# Tuning a minibinder against a DUF4265 domain-containing protein

The target is a DUF4265 domain-containing protein: MTTETAYRAGAAGHADGPGTWAVLLPPERYEAERLVHHDTLELTGLTDVGRPGLGDRVAVLADAPPRLVALGRVTAPSRRHSEDPDDPQSDVEPGTLVVTYTRRAFDEPVPTGLLALDGPVTALEPATFRALADQLGPPPARRTWLVSLDLPIEAGTPAEAVRLFWSYVQELGPRELPAFVSPAGDELAMQAFVLGAEANQDPEEDD

The starting minibinder is: SRYLRFFRRTLENAYIELEGEGVPKSEILRALARIAERRIKRAIRAMEDEERARRLKREMKRIFGEVIEEIIR

Predicted structure:
């Protein structure tokens, strides 16, 4: 069952598998992430910190005191290449790290005890990362989700409507087309998603 | 249906405002998705009748889809 995952990890060229990291959220950012259901965490301005690589594992910590609030994987590594001192065109945006959540625990933070953190991004030994992840308990059981995007498409035939639907999906992709997700059998517990690299800096307000 | 017209206008006004501020379309779509989630959840939580809540949710999702299609067309 997991042979392909192990094969991909080995094929990715990591000597001992993906790197493992801690990312420390300032309190304002923790509150924003707790209140909004995003699938990704985007951190900007990470120009002088460690560089988690694509597919690395991340333990997301809330500050003051450090508490484990999420797990994720890097889906867009922080770019440092354009800041090479020998490259005069290195004025492109630095240090944006995107982590896709694999586990969210913002409503049930877990105390981490004594961790040696070195700024907002700290490399962790794999055993330390596993101990943190284990404190969240087993991952939630896999379950059936209903995912929907309802577009009213004007077309002469159903086949044309389906082709237009896929044309939008292929052209715009998951980062621009919103979808609704609910548990099977509980459609009133829905959430809306647009998968993307950008974090919303403003928390949503109640009306 | 007055509530549904208000919901549609809320989405349309947000689109016009963000577009006028030069916000990229992908960010506008993300903002509209968050508005829709919040308003739909609030509306269905106010309903005591679960079947009426489901019908309202379907209607609001339909309106959201109409607004999105108009934007991406």
């Amino acid at each position: 069952m997991t042979t392909e995952t192990a094969y991909r990890a080995g094929a990715a060229g990591h000597a001992d598998g993906p790197g493992t990291w801690a990312v420390l959220l300032p309190p304002e950012r923790y509150e924003a992430e707790r209140l909004v259901h995003h699938d990704t965490l985007e951190l900007t301005g990470l120009t002088d910190v460690g560089r988690p690589g694509l597919g690395d594992r991340v333990a997301v910590l809330a500050d003051a005191p450090p508490r484990l609030v999420a797990l994720g994987r890097v889906t867009a590594p922080s770019r440092r290449h354009s800041e090479d001192p020998d490259d005069p065109q290195s004025d492109v945006e630095p240090g944006t790290l995107v982590v896709t959540y694999t586990r969210r625990a913002f409503d049930e933070p877990v105390p981490t005890g004594l961790l040696a953190l070195d700024g907002p991004v700290t490399a962790l030994e794999p055993a330390t990362f596993r101990a943190l992840a284990d404190q969240l308990g087993p991952p939630p059981a896999r379950r059936t989700w209903l995912v929907s995007l309802d577009l009213p498409i004007e077309a002469g035939t159903p086949a044309e409507a389906v082709r237009l639907f896929w044309s939008y999906v292929q052209e715009l992709g998951p980062r621009e087309l919103p979808a609704f997700v609910s548990p099977a059998g509980d459609e009133l517990a829905m959430q809306a998603f647009v998968l993307g690299a950008e974090a919303n800096q403003d928390p949503e307000e109640d009306d | 249906s007055r509530y549904l017209r208000f919901f549609r206008r809320t989405l349309e006004n947000a689109y016009i405002e963000l577009e006028g501020e030069g916000v990229p379309k992908s960010e506008i779509l993300r903002a509209l998705a968050r508005i829709a989630e919040r308003r739909i959840k609030r509306a269905i939580r106010a309903m005591e009748d679960e079947e009426r809540a489901r019908r309202l949710k379907r209607e609001m999702k339909r309106i959201f889809g109409e607004v999105i299609e108009e934007i991406i067309r």

Every structure and outcome here is a computed prediction, and none rests on a binding measurement.

## 1. L29→R, I40→K and K61→F

The starting design is our first template. In its second helix, L29 rests against target E176, and I40 against target F180 and M190. In its third, K61 hydrogen-bonds to target S148 and touches F180.

Predicted engagement of the target wanes with this mutant, so the template stays. The mutant cannot be placed reliably, which leaves its contacts unknown. Charging two hydrophobic positions and removing a hydrogen-bond donor could all hurt, but their effects cannot be separated.

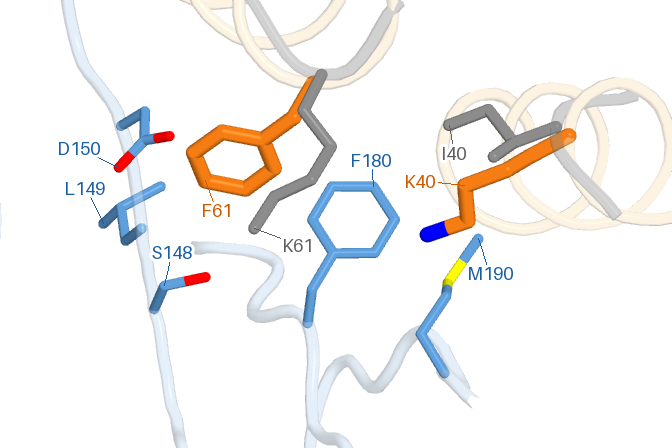
K61→F and I40→K, with the mutant laid onto the template's pose near target S148, F180 and M190; old side chains are gray, new ones orange and target residues blue. Only one of the repeated predictions is pictured each time, with dashes for its possible hydrogen bonds; the text follows the consensus of the predictions, so the two can differ.

## 2. E69→M

Binder E69, late in helix 3, touches only target P152.

The mutation is thought to leave the binder better able to bind, and this mutant becomes the template. M69 keeps P152 and also reaches target L151, I153 and Y168. A flexible, nonpolar side chain probably suits this greasy patch better than a carboxylate, which prefers water.

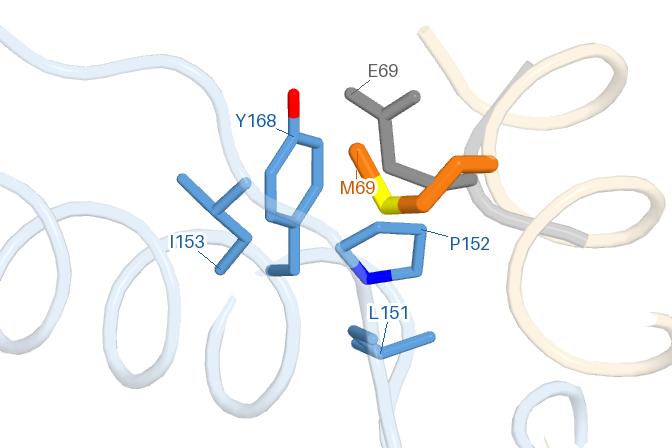
E69→M beside target L151, P152, I153 and Y168.

## 3. K57→Y

Binder K57, in helix 3, hydrogen-bonds to the backbone of target E187 and leans on target M190.

The mutant's affinity is estimated to be higher than the template's, so Y57 is carried forward. The tyrosine gives up that hydrogen bond and lies against E187 and M190, where its broad ring may cover the surface better than a thin lysine. Its neighbors adjust too: binder R58 takes over the salt bridge to E187 from binder R54, which now touches target L188.

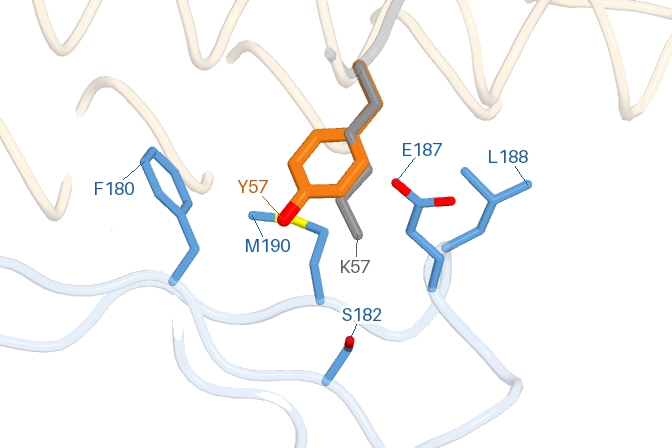
K57→Y among target F180, E187, L188 and M190.

## 4. R58→H

Binder R58, also in helix 3, holds that new salt bridge to target E187.

The prediction flags this mutation as a possible no-op for affinity, and the template keeps R58. The histidine touches E187 and hydrogen-bonds to it, so a polar contact apparently serves about as well as a full charge pair here.

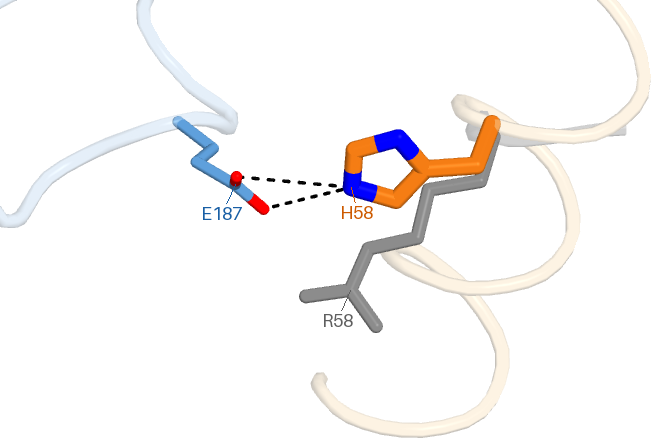
R58→H next to target E187.

## 5. F6→Y, K25→R and M69→A

Binder F6, in helix 1, has no lasting contact with the target. K25, in helix 2, only grazes target E171, L172 and E176, while M69 sits against target L151, P152 and Y168.

Together, these mutations would seem to leave predicted affinity where it was, and none is kept. Y6 stays out of the interface, R25 forms salt bridges to E171 and E176, and A69 retains only P152. A gain at position 25 may be offsetting a loss at 69, though this mutant alone cannot show that.

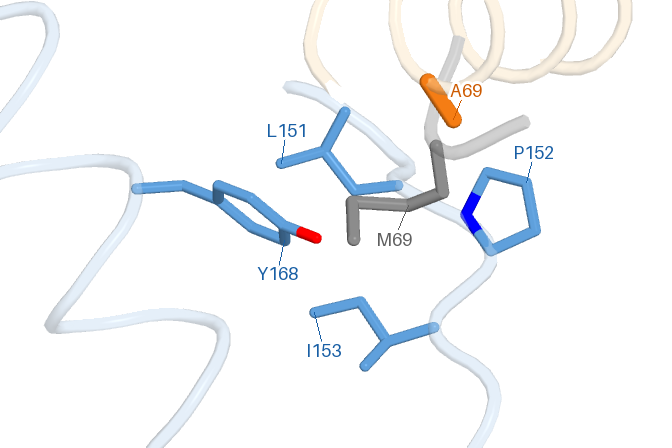
M69→A beside target L151, P152, I153 and Y168.

## 6. I68→R

Binder I68, in helix 3, nestles against target L151 and P178.

Modelled engagement likely fades with this mutation, so I68 stays. The arginine turns to target E176, making a salt bridge and a hydrogen bond to its backbone, while binder S26 loses touch with E176 and binder F64 with target L149. The new polar contacts probably fail to repay the lost hydrophobic fit.

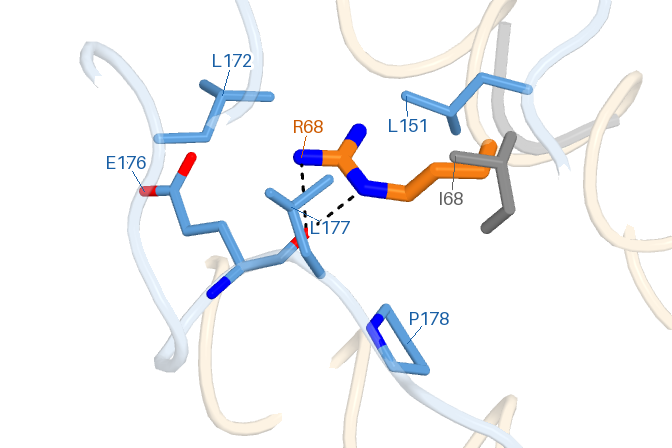
I68→R near target L151, E176 and P178.

## 7. K61→N

Binder K61 hydrogen-bonds to S148 and touches F180, both on target strands.

Predicted engagement drops sharply, and the template is unchanged. N61 still touches F180, but the bond to S148 is gone. Asparagine may simply be too short, and it also lacks lysine's positive charge, which could matter on this acidic target.

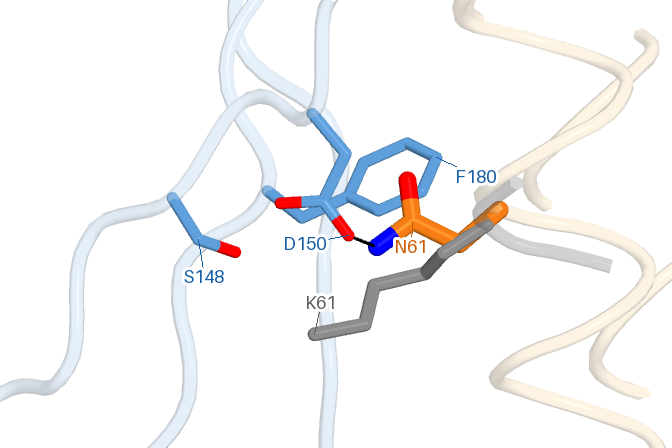
K61→N with target S148, D150 and F180.

## 8. R39→D

Binder R39 lies in helix 2 and makes no persistent contact with the target.

The mutant is predicted to be about as able to bind as the template, which keeps R39. The aspartate finds no partner on the target either, which likely explains why even a charge reversal passes unnoticed.

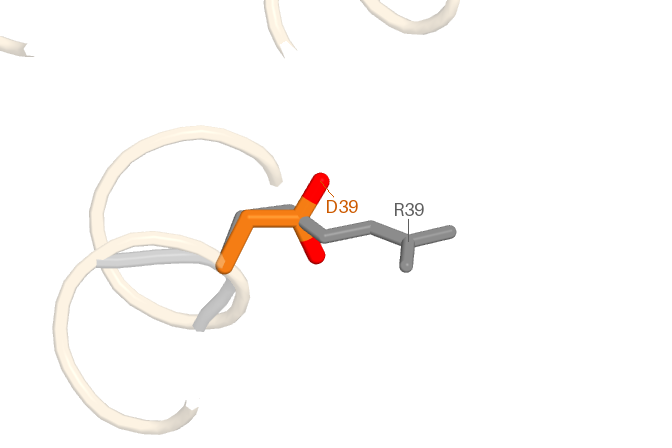
R39→D, with the old binder laid onto the new pose and no target residue near enough to draw.

## 9. K25→R, R30→A and E37→Y

All three positions are in binder helix 2. K25 brushes target E171, L172 and E176, and R30 lies against target V194 and A197. E37 touches target Q191 and hydrogen-bonds to the backbone of target A192.

Affinity is estimated to be higher than the template's, and all three mutations are adopted. R25 again bridges to E171 and E176, A30 keeps V194, and Y37 trades the backbone bond for contact with target M190 alongside Q191. Binder K41 gains hydrogen bonds to the backbone of target L188 and M190, and binder R45 pairs with target D206. Charge pairing and aromatic packing may both help, but no single mutation can take the credit.

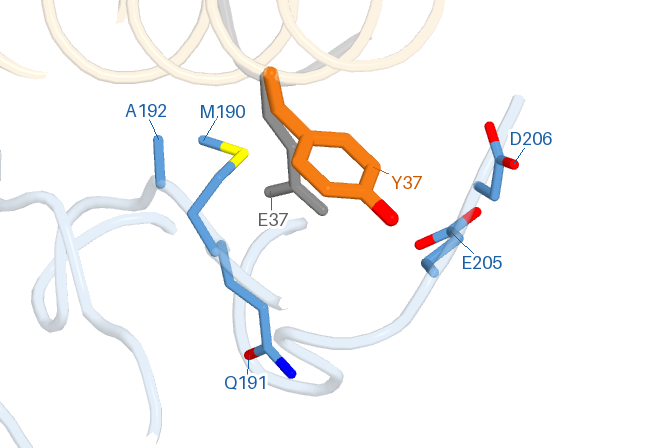
E37→Y near target M190, Q191 and A192.

## 10. Y37→W, R54→F and R73→V

Binder Y37 covers target M190 and Q191, and R54, in helix 3, touches target L188. R73, at the binder's C-terminus, only skims target Y168.

The prediction flags a possible affinity loss, so the template stands. W37 keeps the tyrosine's partners, reaches target Q201 and hydrogen-bonds to the M190 backbone. F54 meets target E187 and L188, and V73 settles against Y168. These richer contacts do not explain the decline, and the responsible mutation is unknown.

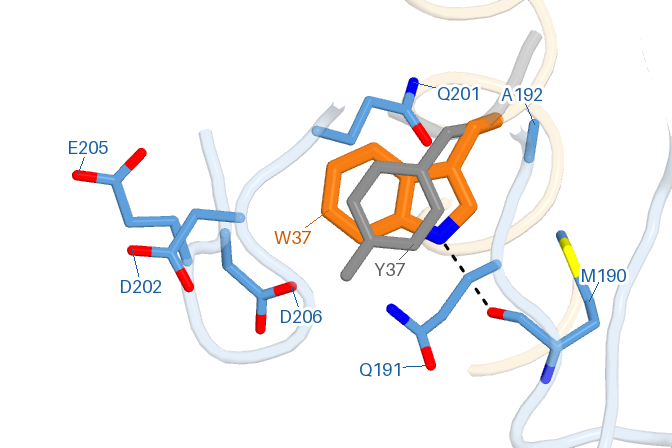
Y37→W near target M190, Q191 and Q201.

## 11. Y57→R

In the current template, binder Y57 lies against target F180, E187 and M190.

It would seem that this mutation leaves predicted affinity far lower, and Y57 stays. The arginine keeps M190 and gains both a salt bridge and a backbone hydrogen bond with E187. However, it loses F180, and binder K41 loses its bonds to the backbone of target L188 and M190. Tyrosine has now outdone both lysine and arginine, suggesting that this site values a ring above a positive charge.

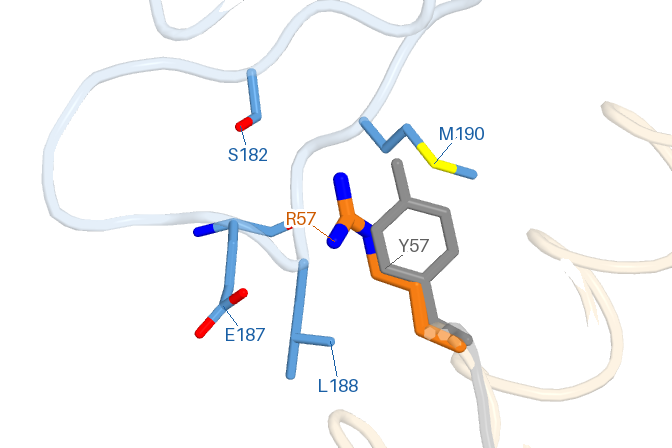
Y57→R, with the old binder laid onto the new pose, near target E187, L188 and M190.

## 12. S26→R

Binder S26, early in helix 2, sits against target E176 and hydrogen-bonds to it through the backbone.

Modelled engagement likely weakens, so the serine is retained. R26 still touches E176, but loses the hydrogen bond and forms no salt bridge in return. The binder R45 pairing with target D206 also disappears. A small residue may let the helix approach E176 more closely.

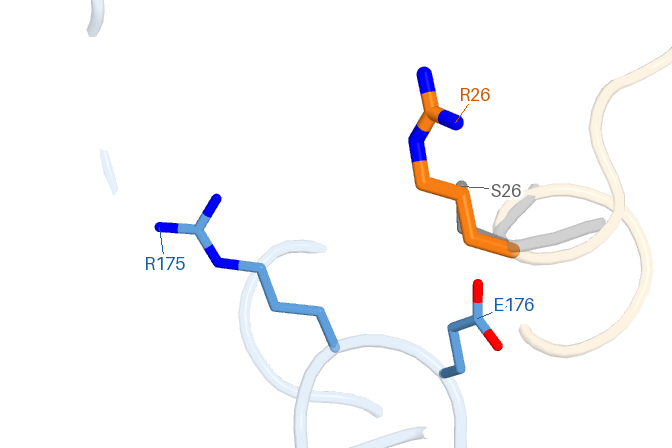
S26→R beside target R175 and E176.

## 13. M69→E

Binder M69 spans target L151, P152, I153 and Y168, and this mutation restores the starting glutamate.

Predicted engagement wanes, and M69 remains. E69 keeps P152 and hydrogen-bonds to Y168, but loses L151 and I153; binder R45 again lets go of target D206. The result mirrors mutant 2 and supports the idea that this patch prefers nonpolar coverage.

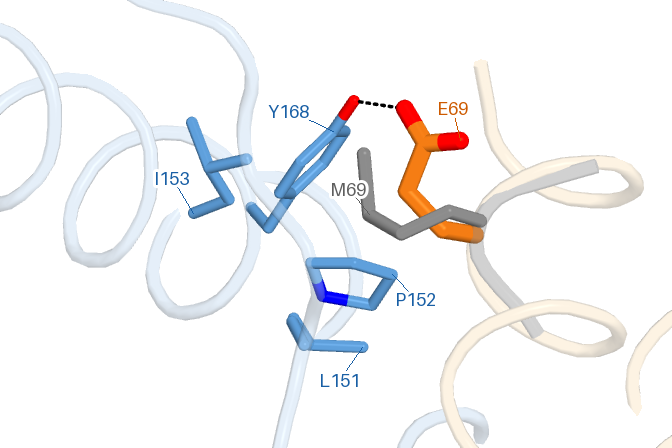
M69→E beside target L151, P152, I153 and Y168.

## 14. R54→I

Binder R54 rests against target L188.

The mutation is thought to leave the binder just as able to bind, and the template keeps R54. Isoleucine makes the same L188 contact, so the arginine's charge appears dispensable. The salt bridge from binder R45 to target D206 vanishes here too, which makes it an unlikely explanation for the previous two declines.

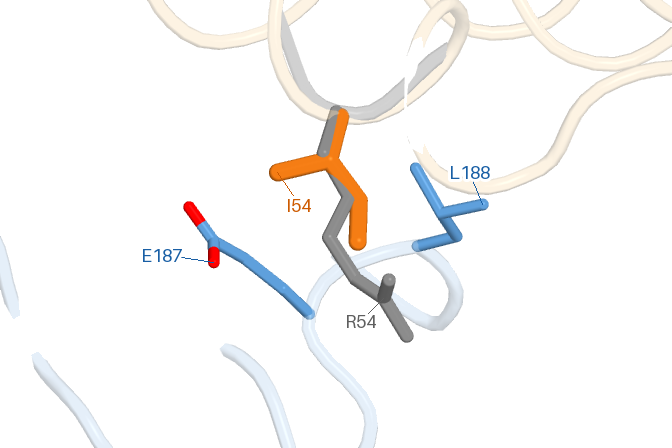
R54→I next to target E187 and L188.

## 15. A33→K

Binder A33, in the middle of helix 2, sits against target F193.

The mutant's affinity is estimated to be far below the template's, so A33 stays. K33 hydrogen-bonds to the backbone of target P174, R175 and L177, and the whole binder shifts. Binder Y37 slides from target M190 and Q191 to A179, F180 and A192, while binder K41 loses its bond to target L188. There is probably too little room for lysine in the original pose.

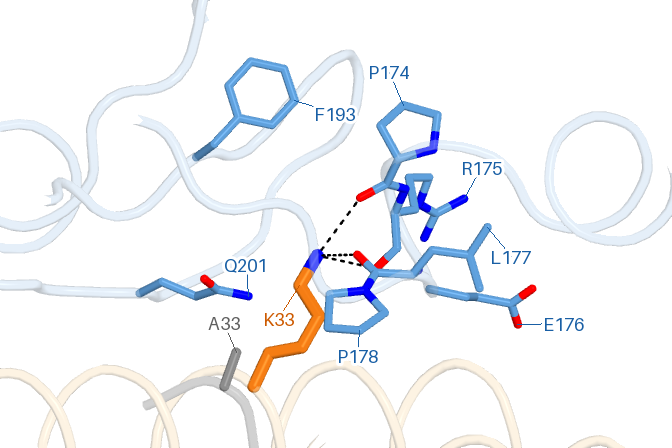
A33→K near target P174, R175, L177 and F193.

## What this target wants

The best design overall is mutant 9, which carries K25→R, R30→A, E37→Y, K57→Y and E69→M. It has a confidently modelled interface and is predicted to bind far better than the starting design.

Its sequence is: SRYLRFFRRTLENAYIELEGEGVPRSEILAALARIAYRRIKRAIRAMEDEERARRLYREMKRIFGEVIMEIIR

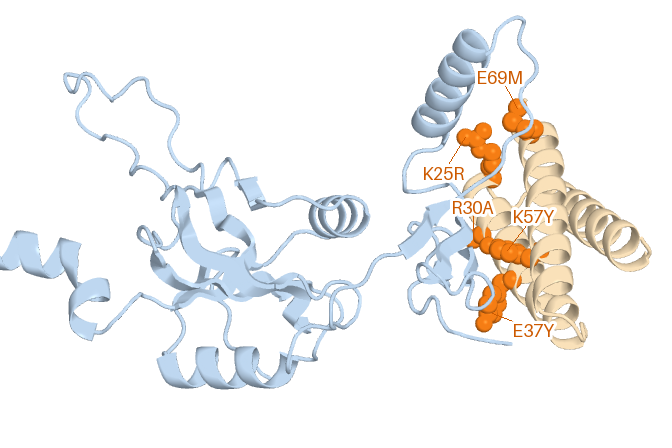
The final complex, with the target pale blue, the binder pale orange and side chains that differ from the start as orange spheres.

The predictions favor a binder whose second and third helices cover the target's nonpolar patches. The clearest preferences are in helix 3: tyrosine at 57 against target F180 and M190, lysine at 61 to reach target S148, and hydrophobic residues at 68 and 69 for the surface around target L151 and Y168. Binder I40, F64 and I72 extend this packing, though none is tested alone.

In helix 2, the predictions favor small residues at 26 and 33, facing target E176 and F193. Binder R25, A30 and Y37 are favored as a set, with R25 pairing with target E171 and E176. Positions 39, 54 and 58 tolerate the single substitutions tried.

The changes to avoid are long side chains at the tight positions, shortening K61, and trading nonpolar contact for charge. Even on this acidic target, arginine at 57 or 68 gains a salt bridge and still lowers predicted affinity.